User: The target is Tubby C 2 from Peptoniphilaceae, possibly just one domain of it: MKTLYAKQKVFKLEDHYPITDGDEQAVYQVDQNLKIFGYEVHVSHADGTPAFVVTQELMHFLPTFHVDFENGERMTIKSRISFLKKKIDVEYSDSNLLITGDVWDWDFAIQEGEREVASVTRKFLTWGDTFTLEIFDDDYSDVAVAAMIVIDRLLDIEESAN

The starting nanobody, numbered sequentially along the chain, is: QVQLQESGGGLVQAGGSLRLSCAASGSILSDNSVGWYRQAPGKQREFVAISKSGKTYYAGSVKGRFTISRDNAKNTVYLQMNSLEPEDTAVYYCNVFADYRFYWGQGTQVTVSA

Predicted starting complex, target first:
């Protein structure tokens, strides 16, 4: 079990930013290119070894995201964010996960069946709003970080569709 | 699909140089992520150098001594290693992210004697 943090402002503004633990030590490094066509976000562990890549597959009615993990597994999310939809299906290798809760307010959980494996909340901390990931099952740490990145992009898509 | 083969490893005295090559059987686009990693006996695999999104990054322990480069016409990635130290002894692996997949080579041994 561990807690991870990402500052809200760097999510939108920085090409290169860390996701940290409670001592502000980097656990992941996120690399995005805000100037390219399409969507591709590379995430590595703090030591620089690759963890996963998030991509958007274009030309779909529903926004479609793939996460390709270093070990060869793939996660897929096909969804829109809406007030009527309380669950987002996450296809992950041979199992399905669910994102449940209030993604608009950044208060949601990731579940495997009825087991909550992680949660994401937005909290006010000393230096401003921070996304906080509670990882209850350490085997799902990469999945939780990836899901948070996809949800952030899905919210951007919904804001732009207005 | 990409297949990777490393070469250029060997035994070298401290202070010496080696150039590692990683030949790819598939196409490497100029914007694909390519990198070098190493694993010493009894240790976890660690990052050495990566070229991604038009930028290069190095581990602090090798910065200034090692240089990653690529020749896309030959589908080959290089690691020039200068001022080698015994602590650089490891199996070196190249890595490519292409076609939505990570590919790894089988590794090449580098041994630096005092």
């Amino acid at each position: 079990m561990k807690t991870l943090y990402a500052k809200q402002k760097v999510f939108k503004l920085e090409d290169h930013y860390p996701i940290t633990d409670g001592d502000e030590q980097a656990v992941y490094q996120v690399d995005q290119n805000l100037k390219i066509f399409g969507y591709e976000v590379h995430v590595s562990h703090a030591d620089g070894t690759p963890a996963f890549v998030v991509t958007q597959e274009l030309m779909h009615f529903l926004p479609t995201f793939h996460v390709d993990f270093e070990n060869g597994e793939r996660m897929t999310i096909k969804s829109r964010i809406s007030f009527l939809k309380k669950k987002i299906d996450v296809e992950y290798s041979d199992s399905n996960l669910l994102i449940t809760g209030d993604v608009w307010d950044w208060d949601f959980a990731i579940q495997e069946g009825e087991r909550e494996v992680a949660s994401v909340t937005r909290k006010f901390l000393t230096w401003g709003d921070t996304f906080t990931l509670e990882i209850f099952d350490d085997d799902y740490s990469d999945v939780a970080v990836a899901a948070m990145i996809v949800i952030d992009r899905l919210l951007d898509i919904e804001e732009s569709a207005n | 699909q990409v297949q990777l083969q490393e070469s250029g490893g060997g035994l070298v005295q401290a202070g010496g140089s080696l150039r590692l090559s990683c030949a790819a059987s598939g196409s490497i686009l100029s914007d694909n992520s390519v990198g070098w990693y190493r694993q010493a006996p009894g240790k976890q695999r660690e990052f050495v150098a990566i070229s991604k999104s038009g930028k290069t990054y190095y581990a602090g322990s090798v910065k200034g001594r090692f240089t990653i480069s690529r020749d896309n016409a030959k589908n080959t990635v290089y690691l020039q290693m200068n001022s080698l130290e015994p602590e650089d002894t490891a199996v070196y692996y190249c890595n490519v992210f292409a076609d939505y997949r990570f590919y790894w080579g089988q590794g090449t041994q580098v041994t630096v004697s005092a």

Advisor: All structures and binding effects here are predicted by evaluating modelled interfaces, and none is measured.

User: How would you classify the effect of S33->P on the nanobody's affinity: enhancing, neutral or detrimental?

Advisor: Detrimental, by prediction. S33 in CDR1 only grazes target H42, and the proline variant has no reliable binding pose. So marginal a contact explains little, but proline restricts the backbone and may distort the loop. The starting design remains the incumbent, the best so far.

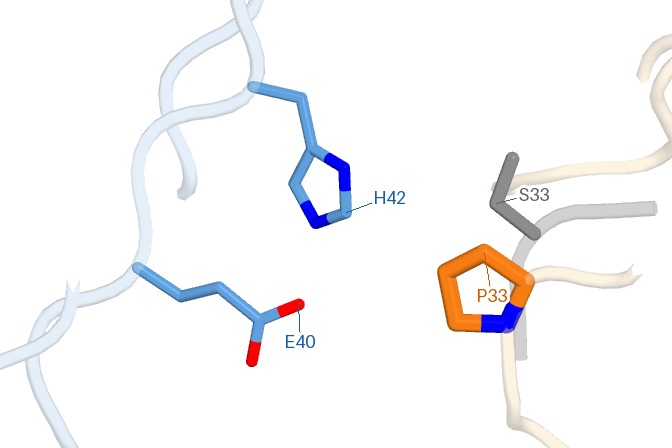
S33->P near target E40 and H42, with the old side chain gray, the new one orange and target residues blue. Only one of the repeated predictions is pictured each time, with dashes for its possible hydrogen bonds; the discussion ignores those that don't recur across predictions.

User: My colleague thinks Y100->D binds more poorly than the incumbent. Is that true?

Advisor: Yes, the prediction agrees with your colleague. Y100 in CDR3 rests against target T55, while the aspartate variant cannot be placed with confidence. Losing the ring and bringing a negative charge near target D68 could both contribute.

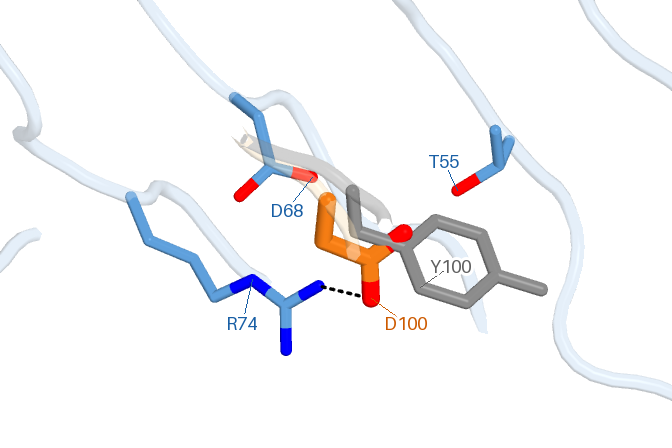
Y100->D with target T55, D68 and R74.

User: Does F97->L + F102->L make the binder stickier?

Advisor: No, it is predicted to be less sticky. In CDR3, F97 lies against target V53 and D68, and F102 against target P50, F52, F69 and E70. No dependable pose emerges with the leucines. Greasy side chains alone may not replace broad, flat rings, though neither substitution is isolated here.

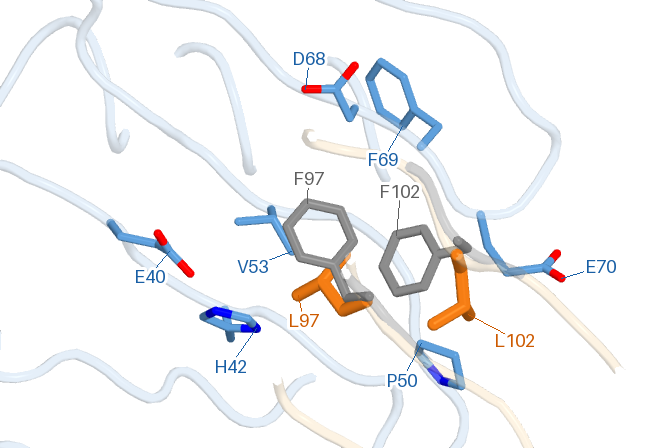
F97->L + F102->L overlaid on the incumbent's pose, with target P50, V53, D68 and F69.

User: Suppose Y57->F + F97->L were introduced. What would happen to binding?

Advisor: It is expected to weaken. Y57 in CDR2 merely brushes target D31, whereas F97 sits firmly on target V53 and D68. The variant's pose is uncertain. I suspect the lost ring at 97, but the missing hydroxyl at 57 could also matter.

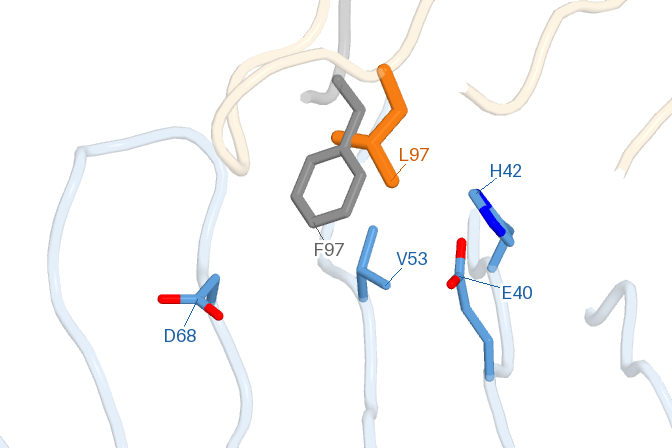
F97->L with target E40, H42, V53 and D68.

User: We are deciding which designs to keep. Should K52->H + K55->Y + F97->G bind worse than the incumbent?

Advisor: Yes, worse in the prediction. The CDR2 lysines form salt bridges, K52 with target D31 and K55 with target D15. Tyrosine and a mostly neutral histidine are poor partners for those charges, and glycine removes the ring at 97. No convincing pose remains, and any of these losses could be responsible.

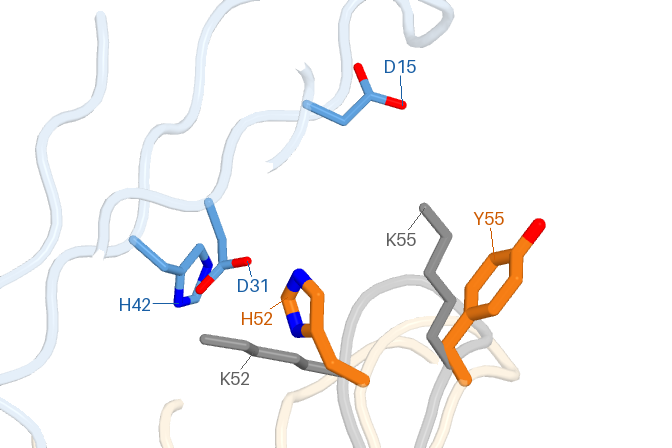
K52->H + K55->Y overlaid on the incumbent's pose, with target D15, D31 and H42.

User: Is S33->Q + Y57->K + F102->A enhancing, neutral or detrimental?

Advisor: Detrimental, as modelled, with no trustworthy pose. Binder S33 and Y57 hardly reach the target, but F102 covers the patch around target P50, F52 and F69. A methyl group cannot fill that space, making alanine the likeliest cause, though unproven.

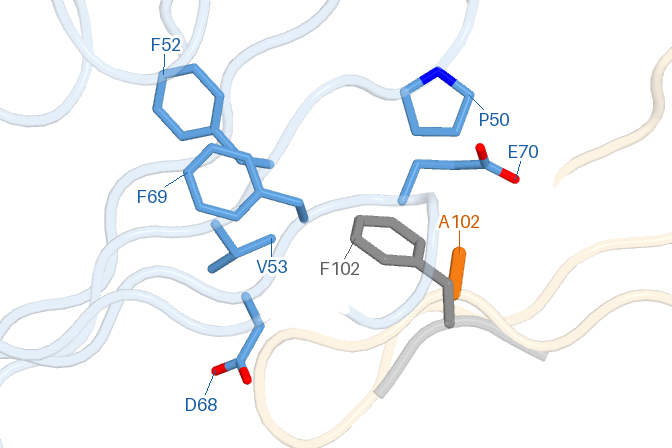
F102->A overlaid on the incumbent's pose, with target P50, F52, F69 and E70.

User: Is my colleague right that K52->R + Y100->H + F102->R binds more poorly than the incumbent?

Advisor: Yes, that is the predicted result, and the pose is unresolved. Arginine at 52 retains the charge that pairs with target D31, and histidine shrinks the ring beside target T55. Arginine at 102 looks more disruptive, putting a charge where a ring covers largely nonpolar surface. The effects cannot be separated.

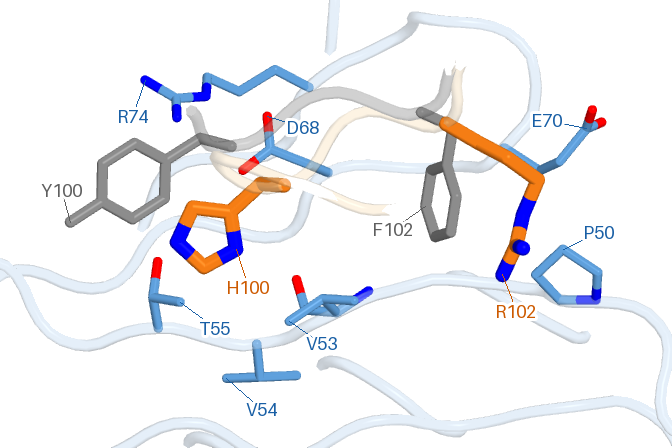
F102->R + Y100->H overlaid on the incumbent's pose, with target P50, T55, D68 and E70.

User: Would N32->R + S53->L make the binder stickier?

Advisor: Yes, much stickier by prediction, and this variant becomes the incumbent. In CDR2, S53 only skims target N33, whereas L53 nestles against target D31, Q32 and H42 and makes a backbone hydrogen bond to target N33. Binder F47 loses its contact with target D47. Position 32 in CDR1 has no steady contact before or after, so leucine's added packing is the visible explanation, although arginine may contribute.

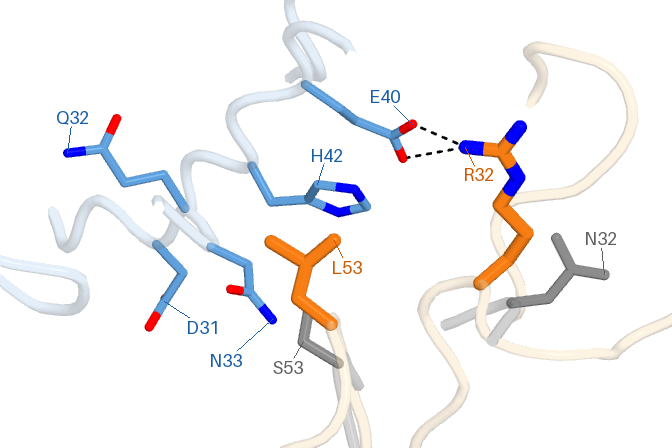
N32->R + S53->L with target D31, Q32, N33 and H42.

User: What would happen if L53->M + F97->L were introduced?

Advisor: Predicted binding would weaken sharply. M53 keeps leucine's packing partners but loses the backbone hydrogen bond to target N33. L97 leaves target V53 and D68 for target E40. The pose shifts, and framework Y37 gives up target G48, T49 and P50 for target E70. The new contacts apparently do not compensate.

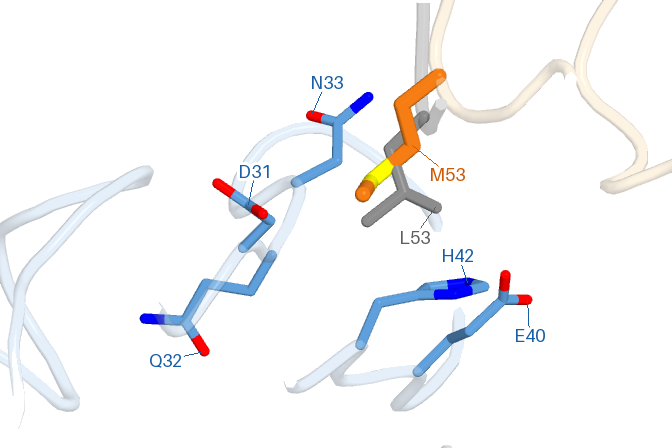
L53->M with target D31, Q32, N33 and H42.

User: In choosing what to keep, should we expect R32->M + F97->L + F102->I to bind worse than the incumbent?

Advisor: Yes, far worse in the prediction, with no credible pose. Binder R32 has no steady contact to lose, but both phenylalanines lie on the surface around target V53. Replacing both rings with aliphatic side chains again appears to undermine the fit.

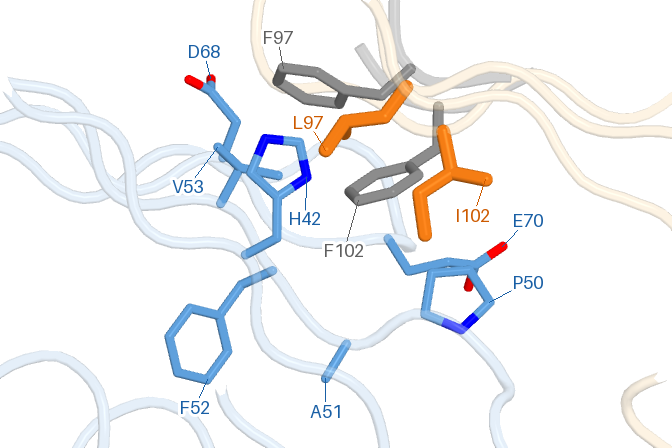
F97->L + F102->I overlaid on the incumbent's pose, with target P50, F52, V53 and D68.

User: How would you classify K52->R + L53->G + F97->Y: enhancing, neutral or detrimental?

Advisor: Neutral, by prediction, so the incumbent stays. R52 preserves the salt bridge to target D31. Y97 keeps the packing on target V53 and D68, adding contact with target H42 and a hydrogen bond to D68. G53 has no steady contact, and binder Y37 loses its hydrogen bond to target G48. Gains and losses may cancel, and leucine at 53 is evidently dispensable in this combination.

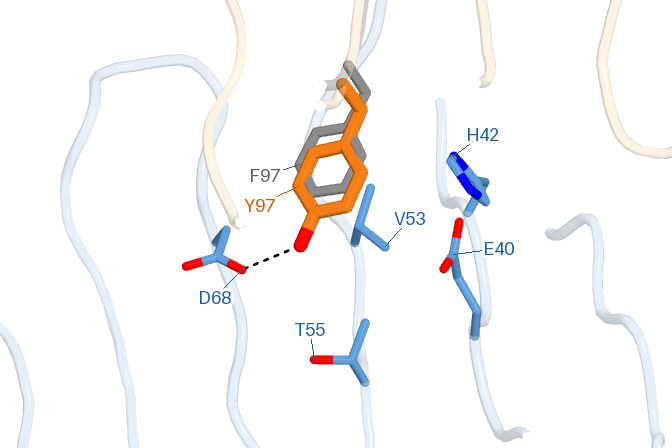
F97->Y with target H42, V53 and D68.

User: My colleague believes D99->E binds more poorly than the incumbent. Is that so?

Advisor: No, it is predicted to bind more strongly and becomes the incumbent. Neither aspartate nor the longer glutamate at this CDR3 position touches the target steadily, so the contacts do not explain the gain.

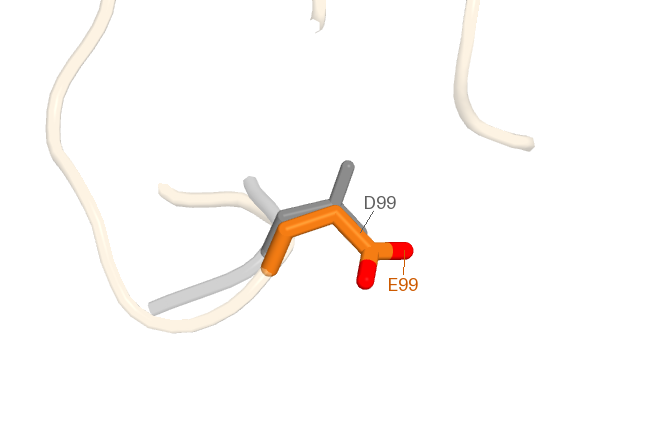
D99->E, with no target residue near enough to draw.

User: Does L53->Y + F97->Y make the binder stickier?

Advisor: No, far less sticky, as modelled. Y53 keeps leucine's packing and hydrogen bonds to target E40, while Y97 adds a hydrogen bond to target D68. However, the backbone bond from 53 to target N33 disappears, as does the salt bridge between binder K55 and target D15. Since Y97 also occurs in a neutral variant, I suspect the bulky Y53 displaces CDR2.

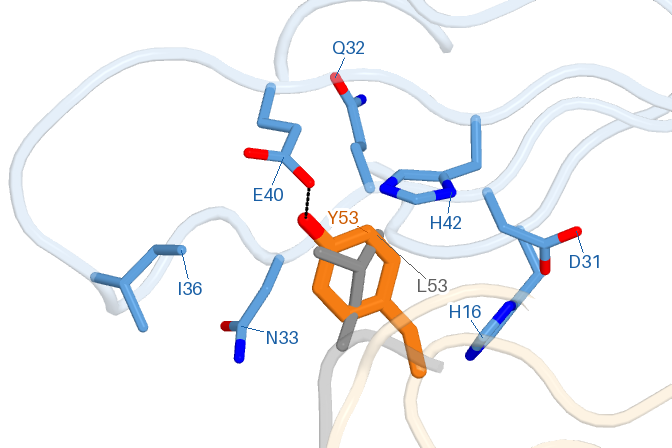
L53->Y with target D31, Q32, N33, E40 and H42.

User: Suppose the binder carried K52->R + Y100->S + F102->Y. How would binding change?

Advisor: It is expected to weaken greatly. R52 still pairs with target D31 and gains a hydrogen bond to target S44, and S100 trades tyrosine's now faint contacts for a backbone bond to target R74. But Y102 abandons the patch around target P50 and F52, only grazing target V53. The pose shifts, and binder L53 loses target N33 and H42. The extra hydroxyl at 102 may not fit, though it is not tested alone.

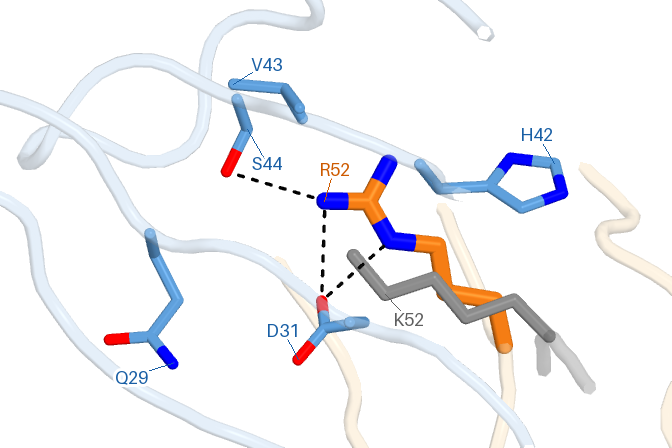
K52->R with target D31, H42 and S44.

User: For our shortlist, should N95->V bind worse than the incumbent?

Advisor: Yes, it is predicted to bind far worse, and no pose is reliable. N95, at the base of CDR3, scarcely reaches target P50, so its contact does not explain the drop. Branched, nonpolar valine might disturb how the loop is supported.

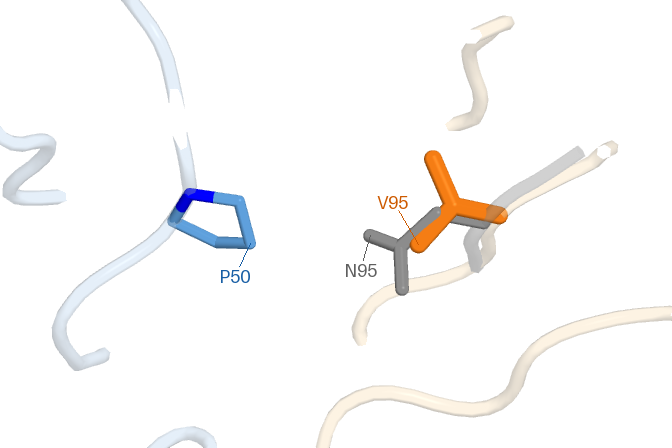
N95->V overlaid on the incumbent's pose, with target P50.

User: Would you call K52->R + K55->R + Y100->R enhancing, neutral or detrimental?

Advisor: Enhancing, by prediction, making this the new incumbent. R52 keeps the salt bridge to target D31 and adds packing on target H42. R55 keeps its bridge to target D15, packs against it and hydrogen bonds to the backbone of target Q32. Where Y100 makes only glancing contact, R100 forms a salt bridge with target D68, a hydrogen bond to target H66 and a backbone bond to target R74. Arginine's reach and multiple donors seem to suit these acidic sites, despite binder R100 and R101 lying near the positive target R74. No single substitution can take the credit.

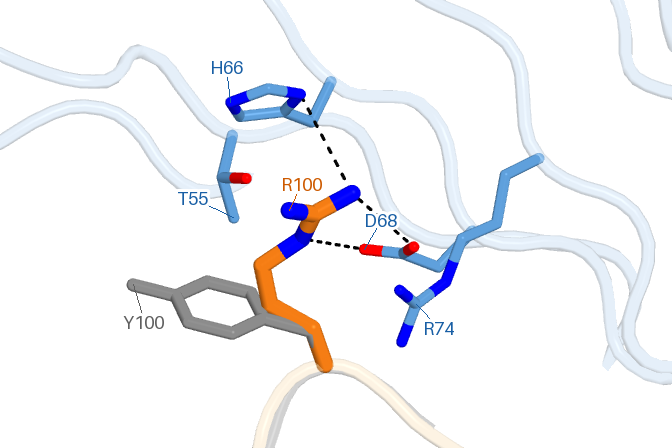
Y100->R with target T55, H66, D68 and R74.

User: Does R100->N bind more poorly than the incumbent, as my colleague thinks?

Advisor: Yes, the prediction supports your colleague. Short, neutral N100 only brushes target D68 and R74, losing the salt bridge and hydrogen bonds. Binder R101 also no longer sits close to target R74, but that relief seems insufficient. This isolates a benefit of arginine over asparagine at 100.

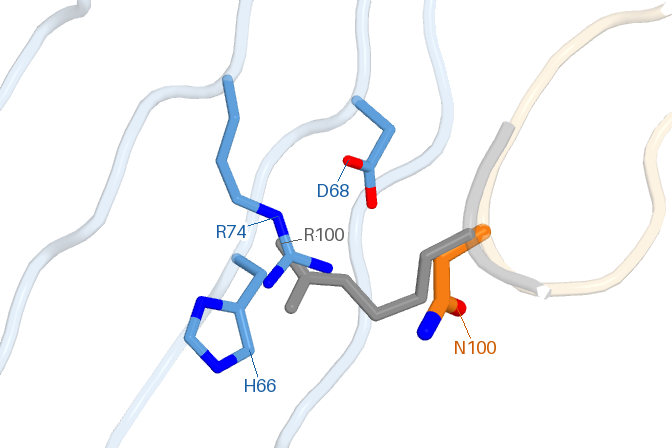
R100->N with target H66, D68 and R74.

User: Is the binder stickier with F97->Q?

Advisor: No, it is predicted to be much less sticky. F97 spans target H42, V53 and D68, and with flexible, polar glutamine the binder has no dependable pose. This lone substitution supports the inference that the strand surface here favors an aromatic ring.

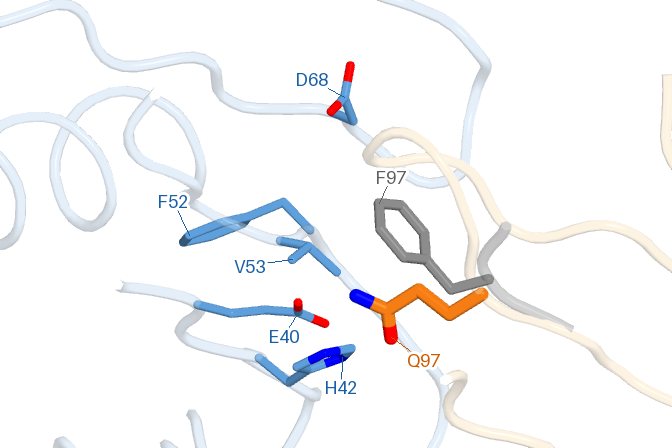
F97->Q overlaid on the incumbent's pose, with target H42, V53 and D68.

User: Which design comes out best overall?

Advisor: The incumbent, carrying N32->R + K52->R + S53->L + K55->R + D99->E + Y100->R. It is predicted to bind far better than the start, with a confidently modelled interface.

Its sequence is: QVQLQESGGGLVQAGGSLRLSCAASGSILSDRSVGWYRQAPGKQREFVAISRLGRTYYAGSVKGRFTISRDNAKNTVYLQMNSLEPEDTAVYYCNVFAERRFYWGQGTQVTVSA

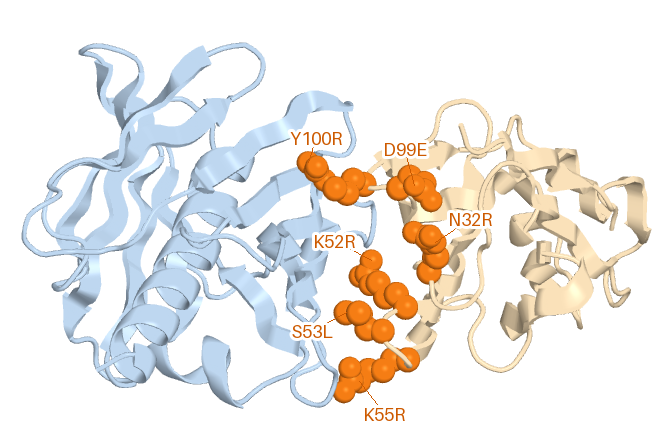
The final complex, with the target pale blue, the binder pale orange and side chains that differ from the start as orange spheres.

User: What does this target want from a binder?

Advisor: The predictions favor aromatic packing flanked by positive charges. In CDR3, F97 covers target H42, V53 and D68, while F102 covers the patch around target P50, F52 and F69. Framework Y37, F47 and W104 add contacts with the target loops at G48 to P50 and E70.

Arginines at binder 52, 55 and 100 pair with target D31, D15 and D68, respectively, and binder Y57 also hydrogen bonds to D31. Leucine at 53 fits against target D31, Q32 and H42, although glycine is tolerated in one combination. R32 and E99 are carried along without contacts that explain their value.

The predictions disfavor nonaromatic residues at 97, proline at 33, valine at 95, and aspartate or asparagine at 100. Variants that replace F102, or put methionine or tyrosine at 53, also fare worse, though always alongside other substitutions. Added contacts are no guarantee of better predicted binding when the pose shifts or an existing salt bridge is lost.